The target was the HK97 gp10 family phage protein.

Target sequence: MADKALYVVGQKRFVQTMRKAGADMQELKEVNRRAADIAKPEAVARAPRGKTGRLAGSIRAGATQKAGIIRAGRKTVPYAGPINYGWPARNIRPRTFVNDAVASTESQWAKEYETFVKKTMNQIKGA

Starting binder sequence: MSEVEELIERLRRVGKKGNPSPSWKLYYSFAKLFAERLKELEKRLEEAERKGEREKAEEVKKAMEQHRVMLKLFLESLEE

The two are predicted to dock like this:
Amino acid sequence: MADKALYVVGQKRFVQTMRKAGADMQELKEVNRRAADIAKPEAVARAPRGKTGRLAGSIRAGATQKAGIIRAGRKTVPYAGPINYGWPARNIRPRTFVNDAVASTESQWAKEYETFVKKTMNQIKGA
Amino acid sequence: MSEVEELIERLRRVGKKGNPSPSWKLYYSFAKLFAERLKELEKRLEEAERKGEREKAEEVKKAMEQHRVMLKLFLESLEE
């Protein structure tokens, strides 16, 4: 069983569309990172806390050109995956704390993609 | 009916249906931005052609084509 949770922030199809349109993919990676950075504090706030808070402390933001990324869990916090996604065979129901954090912050991080689209549109010569 | 008018009508139909998905709403907002720019560009093309500004008209035509490509791509995503 995986001991880490990985959740994608952003939209794969949007990224593919922007690539076809000739957008700056390096800048889009930075946009993906900012989107993940917006979602991260909410994931930290929603993470189930024990006496140590180690799960919340394991939450990290990252990015690729294709997506923003939220990671939860480390070797010392092996239960992040089961807690977020659930483990029916072990009667552990999903807590979806990363999923819920990304969904609840969408209006905020979506603005980063909107700004990027507007910038890309304004760079078209003759417009 | 022009291709621009057809694309705008497709956008109107998709907008009437709506969709509660946040990602659909995001795509719809992007499609609207490109549709609005296309309408502005059509007016600029008409003015450039009326004034005989051939080079400006060609630049506007190229910009319109790029915006049509973008709008079509977003529409395809919205219609799925």

All structures and outcomes described here came from calculation, and none was measured in an experiment.

## Design 1: L33M/F34Y

L33M/F34Y changed neighbors on the binder's second helix, where Leu33 lay against target Lys118 and Met121, and Phe34 against target Val117 and Met121. Predicted affinity increased, making this the current lead. Met33 kept the old contacts and added target Glu114 and Val117, while Tyr34 retained only Met121. Methionine's longer, flexible chain may have covered this surface better, though the edits were not separated.

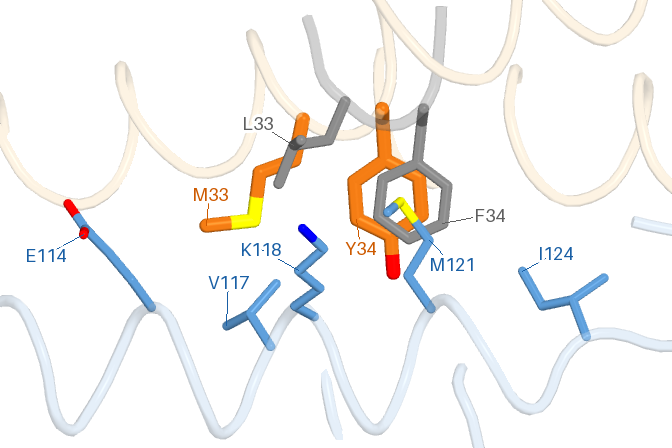
L33M/F34Y near target Glu114, Val117, Lys118 and Met121, with old side chains gray, new ones orange and target residues blue. Only one of the repeated predictions is pictured each time, with dashes for its possible hydrogen bonds; a bond that most other predictions lack is treated as absent in the text.

## Design 2: L26I

L26I reshaped a second-helix leucine that touched target Trp109, Ala110 and Tyr113. Computed binding went down, and the edit was dropped. Ile26 missed Tyr113, and binder Ser29 lost contact with target Glu114. Isoleucine branches closer to the backbone, which probably suited this patch less well.

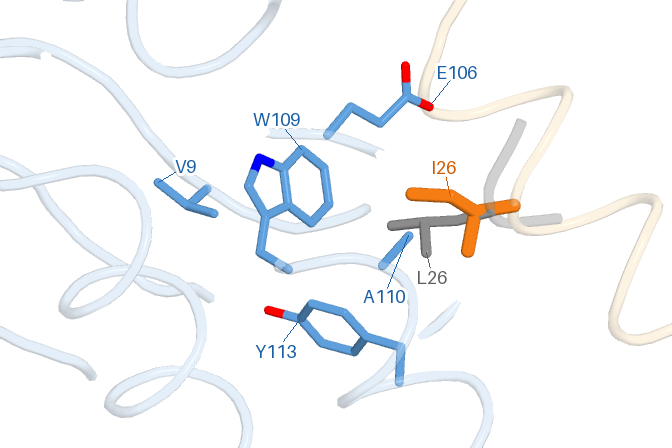
L26I beside target Trp109, Ala110 and Tyr113.

## Design 3: L26I/Y34F

L26I/Y34F repeated that swap and removed the hydroxyl from binder Tyr34, which rested on target Met121. The calculation disfavored the pair, so the current lead stood. Phe34 regained target Val117, but Ile26 reached only target Ala110. Restoring phenylalanine apparently could not offset the poorer fit of isoleucine.

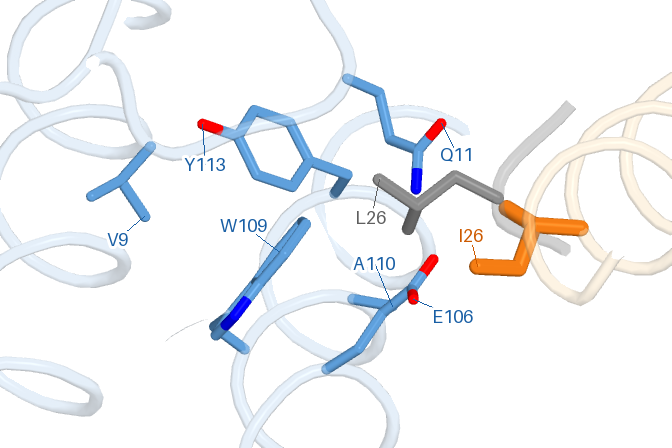
L26I with target Val9, Trp109, Ala110 and Tyr113.

## Design 4: M70T

On the binder's third helix, M70T shortened a methionine lying against target Thr17 and Ala21. Computed binding went up, and this design became the current lead. Thr70 touched only Ala21, but binder Tyr34 gained target Val117 and binder Leu73 gained target Lys20, while binder Ser29 no longer rested on target Glu114. The smaller side chain may have let its neighbors settle closer.

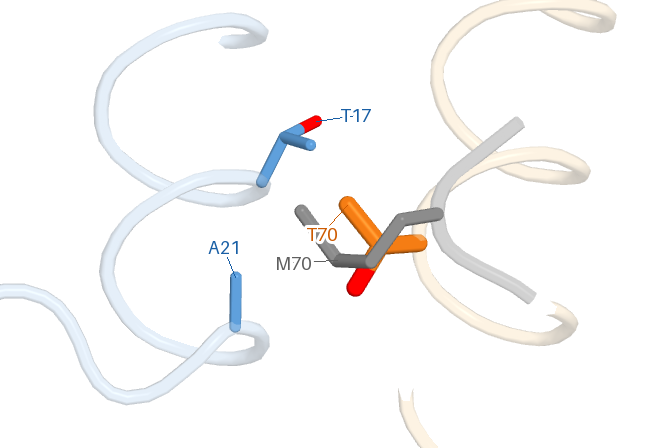
M70T next to target Thr17 and Ala21.

## Design 5: R37E/L73F/F74Y

R37E/L73F/F74Y spanned both helices. Binder Arg37 had leaned on target Met121 and hydrogen-bonded to Asn122, Leu73 had touched target Thr17 and Lys20, and Phe74 target Phe14 and Thr17. Predicted affinity decreased sharply, and the edits were discarded. The binder could not be placed reliably, leaving no contacts to interpret. Charge reversal and added bulk were both possible causes.

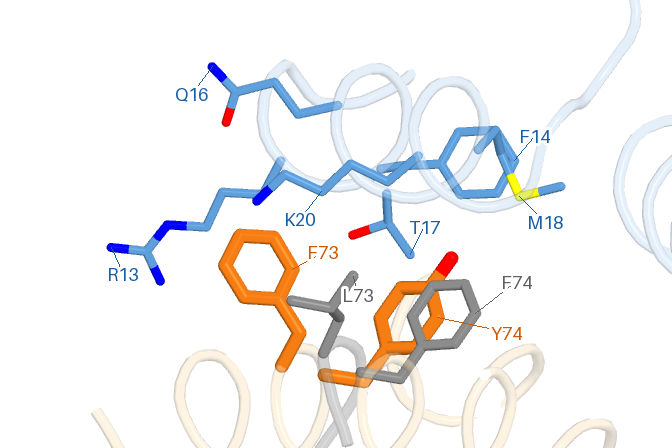
L73F and F74Y near target Phe14, Thr17, Met18 and Lys20.

## Design 6: S23K/S29Y/A63S

Before S23K/S29Y/A63S, binder Ser23 met target Val8 and Val9, Ser29 hydrogen-bonded to target Glu114, and Ala63 sat against the target's terminal Gly126 and Ala127. The set was predicted to be very damaging and was not kept. Lys23 only grazed target Gly10 and Gln11, Tyr29 touched Glu114 without the hydrogen bond, and Ser63 kept just Gly126. Binder Met33 also lost Glu114. Larger residues perhaps fitted these sites poorly, but none could be singled out.

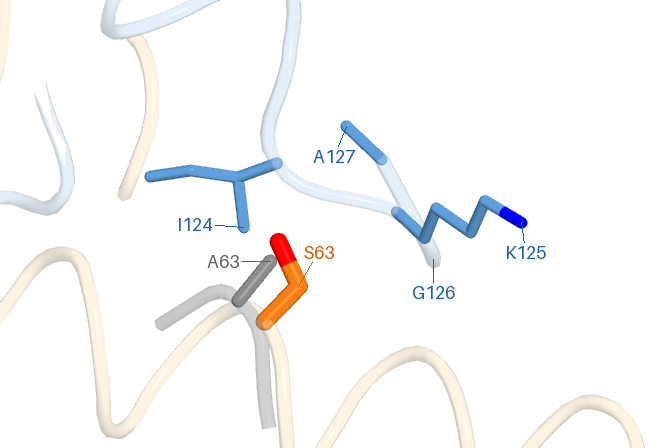
A63S beside the target's tail, Ile124 to Ala127.

## Design 7: Y27A/Y34F/V60Y

In Y27A/Y34F/V60Y, the outgoing Tyr27 had contacted target Val8 and Phe14 and hydrogen-bonded to the latter's backbone. Binder Tyr34 had covered target Val117 and Met121, and Val60 had brushed target Gly126. Computed binding went down steeply, leaving the current lead in place.

Phe34 kept its partners, but neither Ala27 nor Tyr60 held a lasting contact. Amid gains and losses elsewhere, the salt bridge from binder Glu80 to target Arg13 disappeared. Removing the Tyr27 ring was a plausible cause, though it was not tested alone.

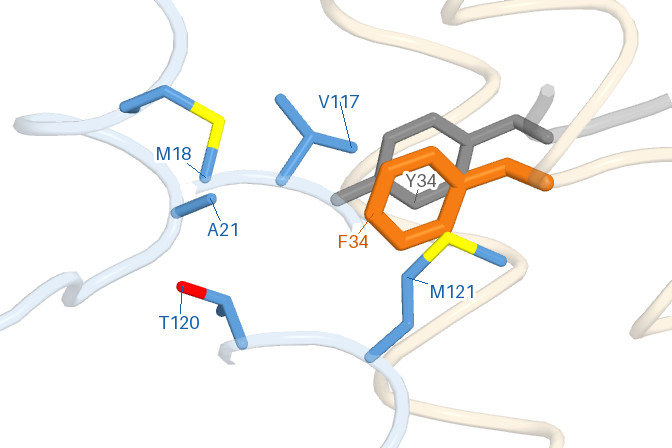
Y34F near target Val117, Thr120 and Met121.

## Design 8: F30M/Y34Q

F30M/Y34Q replaced two aromatic residues on the second helix: Phe30, nestled among target Phe14, Tyr113, Glu114 and Val117, and Tyr34, on target Val117 and Met121. The calculation strongly disfavored this design, and it was set aside. No dependable bound arrangement emerged. This largely hydrophobic surface may have needed one or both flat rings.

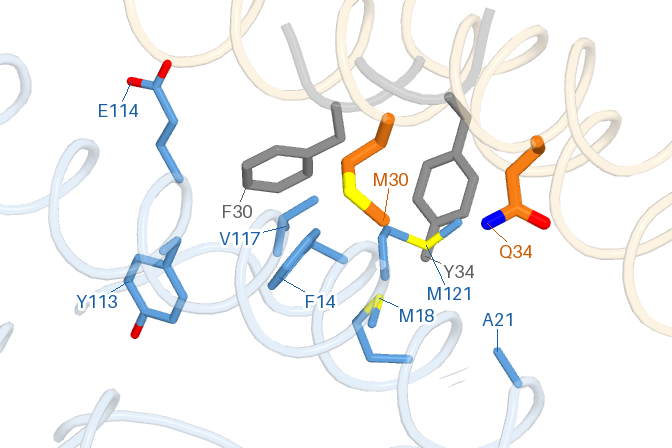
F30M/Y34Q among target Phe14, Tyr113, Val117 and Met121.

## Design 9: S23L/A63Q

S23L/A63Q enlarged binder Ser23, next to target Val8 and Val9, and Ala63, next to target Gly126 and Ala127. Predicted affinity decreased, so neither edit was retained. Leu23 added target Tyr7, while Gln63 switched to target Lys125 and hydrogen-bonded to its backbone. Losing alanine's close approach to the chain end may have outweighed these new contacts.

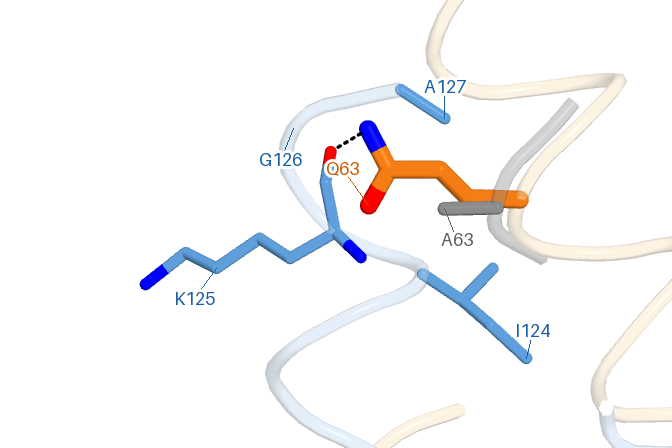
A63Q alongside target Lys125, Gly126 and Ala127.

## Design 10: L26F/Q66E/L73F

L26F/Q66E/L73F altered Leu26, on target Val8, Trp109 and Ala110, and Leu73, on target Thr17 and Lys20. Binder Gln66 had touched target Ile124 and hydrogen-bonded to the backbone of target Ala21. Computed binding fell far below that of the current lead, which stayed. Phe26 lost Val8, Glu66 lost the hydrogen bond, and Phe73 kept the same partners. Glutamate's inability to donate that bond may have mattered, as may the bulkier rings.

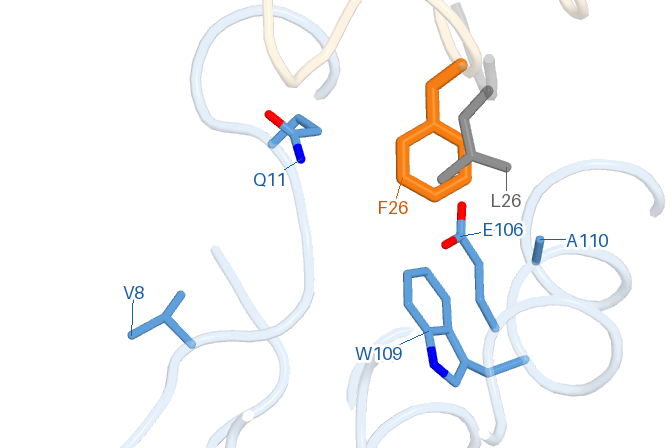
L26F near target Val8, Trp109 and Ala110.

## Design 11: E76D

E76D trimmed a third-helix glutamate that only skimmed target Arg13. Predicted affinity was essentially unchanged, and the edit was not adopted. Asp76 made the same faint contact, suggesting that the length of this peripheral acid mattered little.

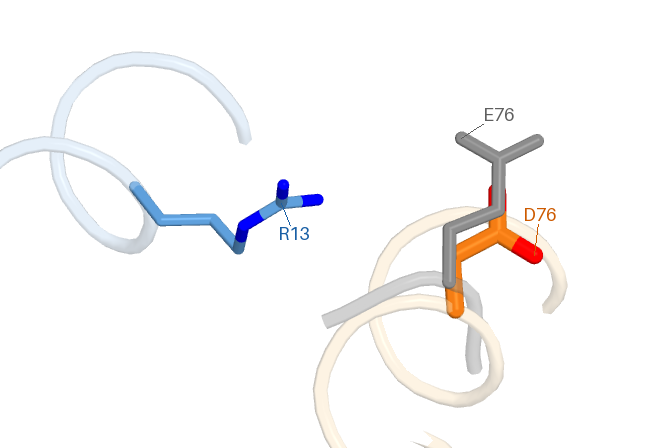
E76D with target Arg13.

## Design 12: P22I/H67L/L73D

P22I/H67L/L73D replaced Pro22, which met target Glu106; His67, which met target Met121 and Ile124; and Leu73, which met target Thr17 and Lys20. The calculation favored the combination, and it became the current lead.

Ile22 spread across target Val102, Ala103, Glu106 and Trp109, Leu67 kept Met121, and Asp73 stayed on Thr17 while forming a salt bridge with Lys20. Binder Ser29 and Glu59 also settled against target Glu114 and Gly126, respectively. Broader hydrophobic contact and the new charge pair were both likely contributors, in unknown shares.

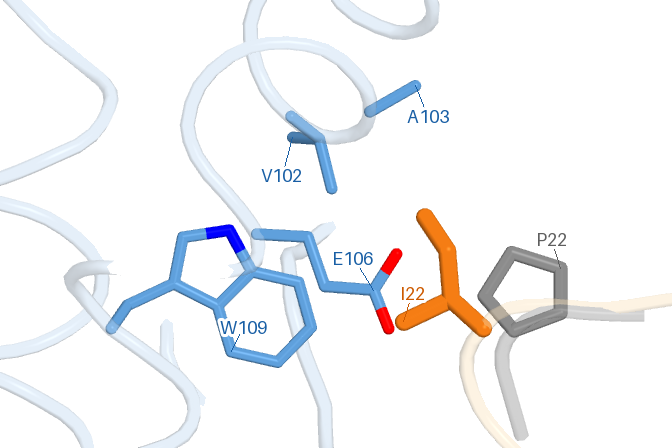
P22I against target Val102, Ala103, Glu106 and Trp109.

## Design 13: M33E/E59D/E76Q

Ahead of M33E/E59D/E76Q, binder Met33 stretched over target Glu114, Val117, Lys118 and Met121. Glu59 touched target Lys125 and Gly126, and Glu76 grazed target Arg13. The edits were predicted to be damaging and were dropped. Glu33 scarcely reached Lys118 and Met121, Asp59 kept only Lys125, and Gln76 remained marginal. A charge at position 33 probably substituted poorly for methionine's nonpolar packing, even with a lysine nearby, although the other edits may have contributed.

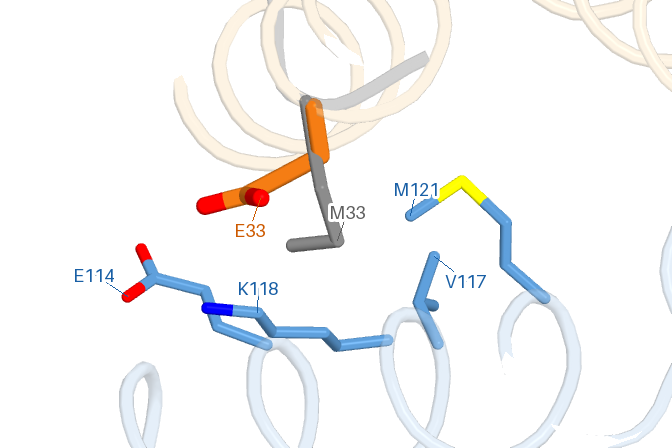
M33E facing target Glu114, Val117, Lys118 and Met121.

## Design 14: R37D

R37D put a short acid in place of the arginine that lay on target Met121 and hydrogen-bonded to Asn122. Predicted affinity decreased greatly, so Arg37 stayed. Asp37 kept Met121 and formed a salt bridge with target Lys125, but lost Asn122. Binder Leu41 traded target Ala127 for Lys125, and binder Arg44 lost its hydrogen bond to the Ala127 backbone and lay near the like-charged Lys125. The new salt bridge seemingly came at the cost of the hold on the target's chain end.

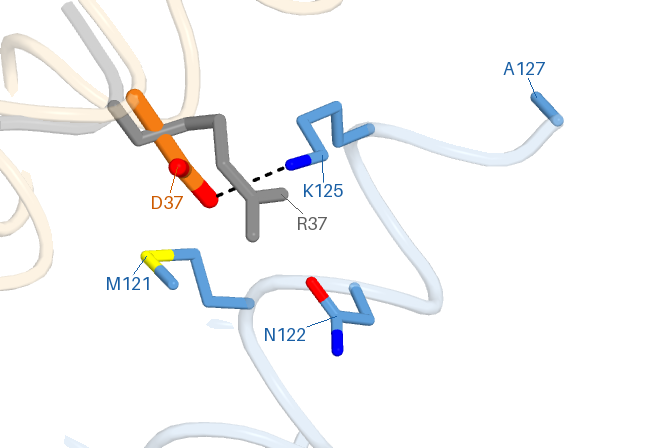
R37D among target Met121, Asn122, Lys125 and Ala127.

## Design 15: K56R

K56R exchanged basic residues at a third-helix site with no persistent target contact. Computed binding stayed about level, and the current lead was kept. Arg56 did not engage the target either, which probably explained the indifference.

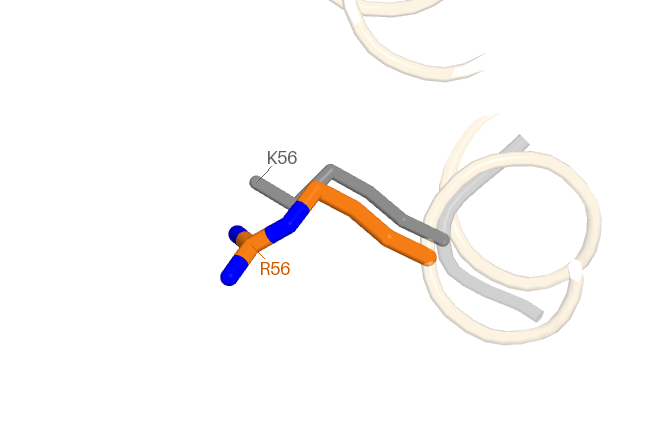
K56R, with no target residue near enough to draw.

## Design 16: Y34V/R37Y/D73Q

Y34V/R37Y/D73Q changed Tyr34, on target Val117 and Met121; Arg37, engaged with target Met121 and Asn122; and Asp73, on target Thr17 and paired with Lys20. It was heavily disfavored by the calculation and went no further. Val34 and Gln73 merely brushed Met121 and Lys20, respectively, while Tyr37 touched target Met121 and Lys125 without bonding to Asn122. Binder Ser29 also lost target Glu114, and Glu59 lost target Gly126. These losses of packing and polar contact likely added up.

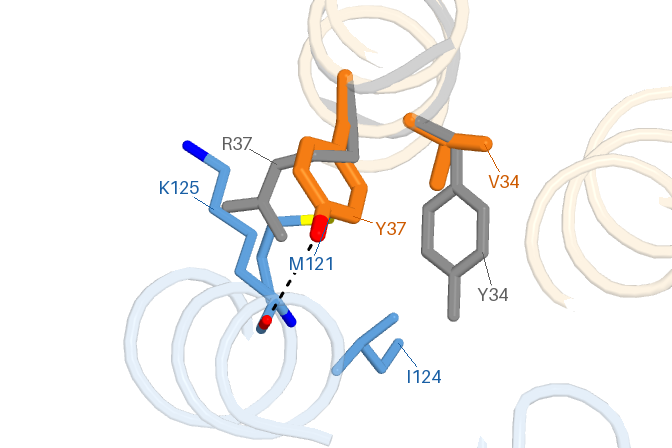
R37Y and Y34V near target Met121, Ile124 and Lys125, with the old binder laid onto the new pose.

## Design 17: Y27H/D73E/S77V

Y27H/D73E/S77V involved Tyr27, which touched target Phe14 and bonded to its backbone; Asp73, at target Thr17 and Lys20; and Ser77, lightly touching target Arg13. The set was predicted to be tolerated, with no clear gain, and the current lead remained. His27 only skimmed target Gln11 and Phe14, but Glu73 kept Thr17 and formed salt bridges with Arg13 and Lys20, and Val77 rested on Arg13. Gains on the third helix may have balanced the loss at position 27.

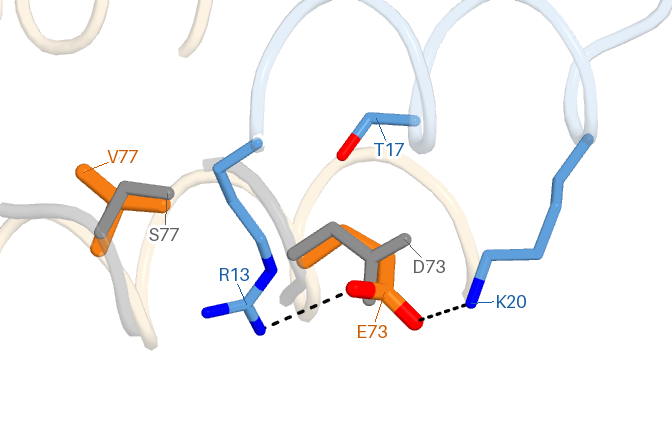
D73E and S77V beside target Arg13, Thr17 and Lys20.

## What the predictions favored

Design 12 was the best overall, carrying P22I/L33M/F34Y/H67L/M70T/L73D, with predicted affinity far above that of the starting binder.

Final binder sequence: MSEVEELIERLRRVGKKGNPSISWKLYYSFAKMYAERLKELEKRLEEAERKGEREKAEEVKKAMEQLRVTLKDFLESLEE

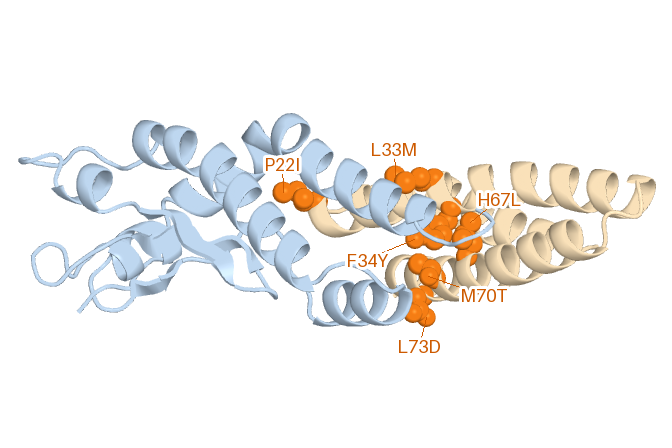
The whole final complex, with the target pale blue, the binder pale orange and side chains that differ from the start as orange spheres.

The predictions favored a hydrophobic stripe along the binder's second helix. Ile22 and Leu26 lay around target Trp109, aromatic Tyr27 and Phe30 met target Phe14, and flexible Met33 and aromatic Tyr34 covered target Val117 and Met121. Beyond them, binder Arg37 hydrogen-bonded to target Asn122, and Arg44 to the backbone of target Ala127.

On the third helix, they favored small residues at 63 and 70, nonpolar Leu67 and Phe74, and an acid at 73 facing target Lys20. Just past that helix, binder Glu80 paired with target Arg13. Single edits supported the choices at 26, 37 and 70, whereas the rest were inferred from combined edits or modelled contacts. Conservative swaps at 56 and 76 made little computed difference.

The clearest things to avoid, by these predictions, were isoleucine at binder position 26 and an acid at 37. Combinations were also disfavored when they removed the rings at 30 or 34, cut 27 to alanine, put an acid at 33, or enlarged 23 and 63.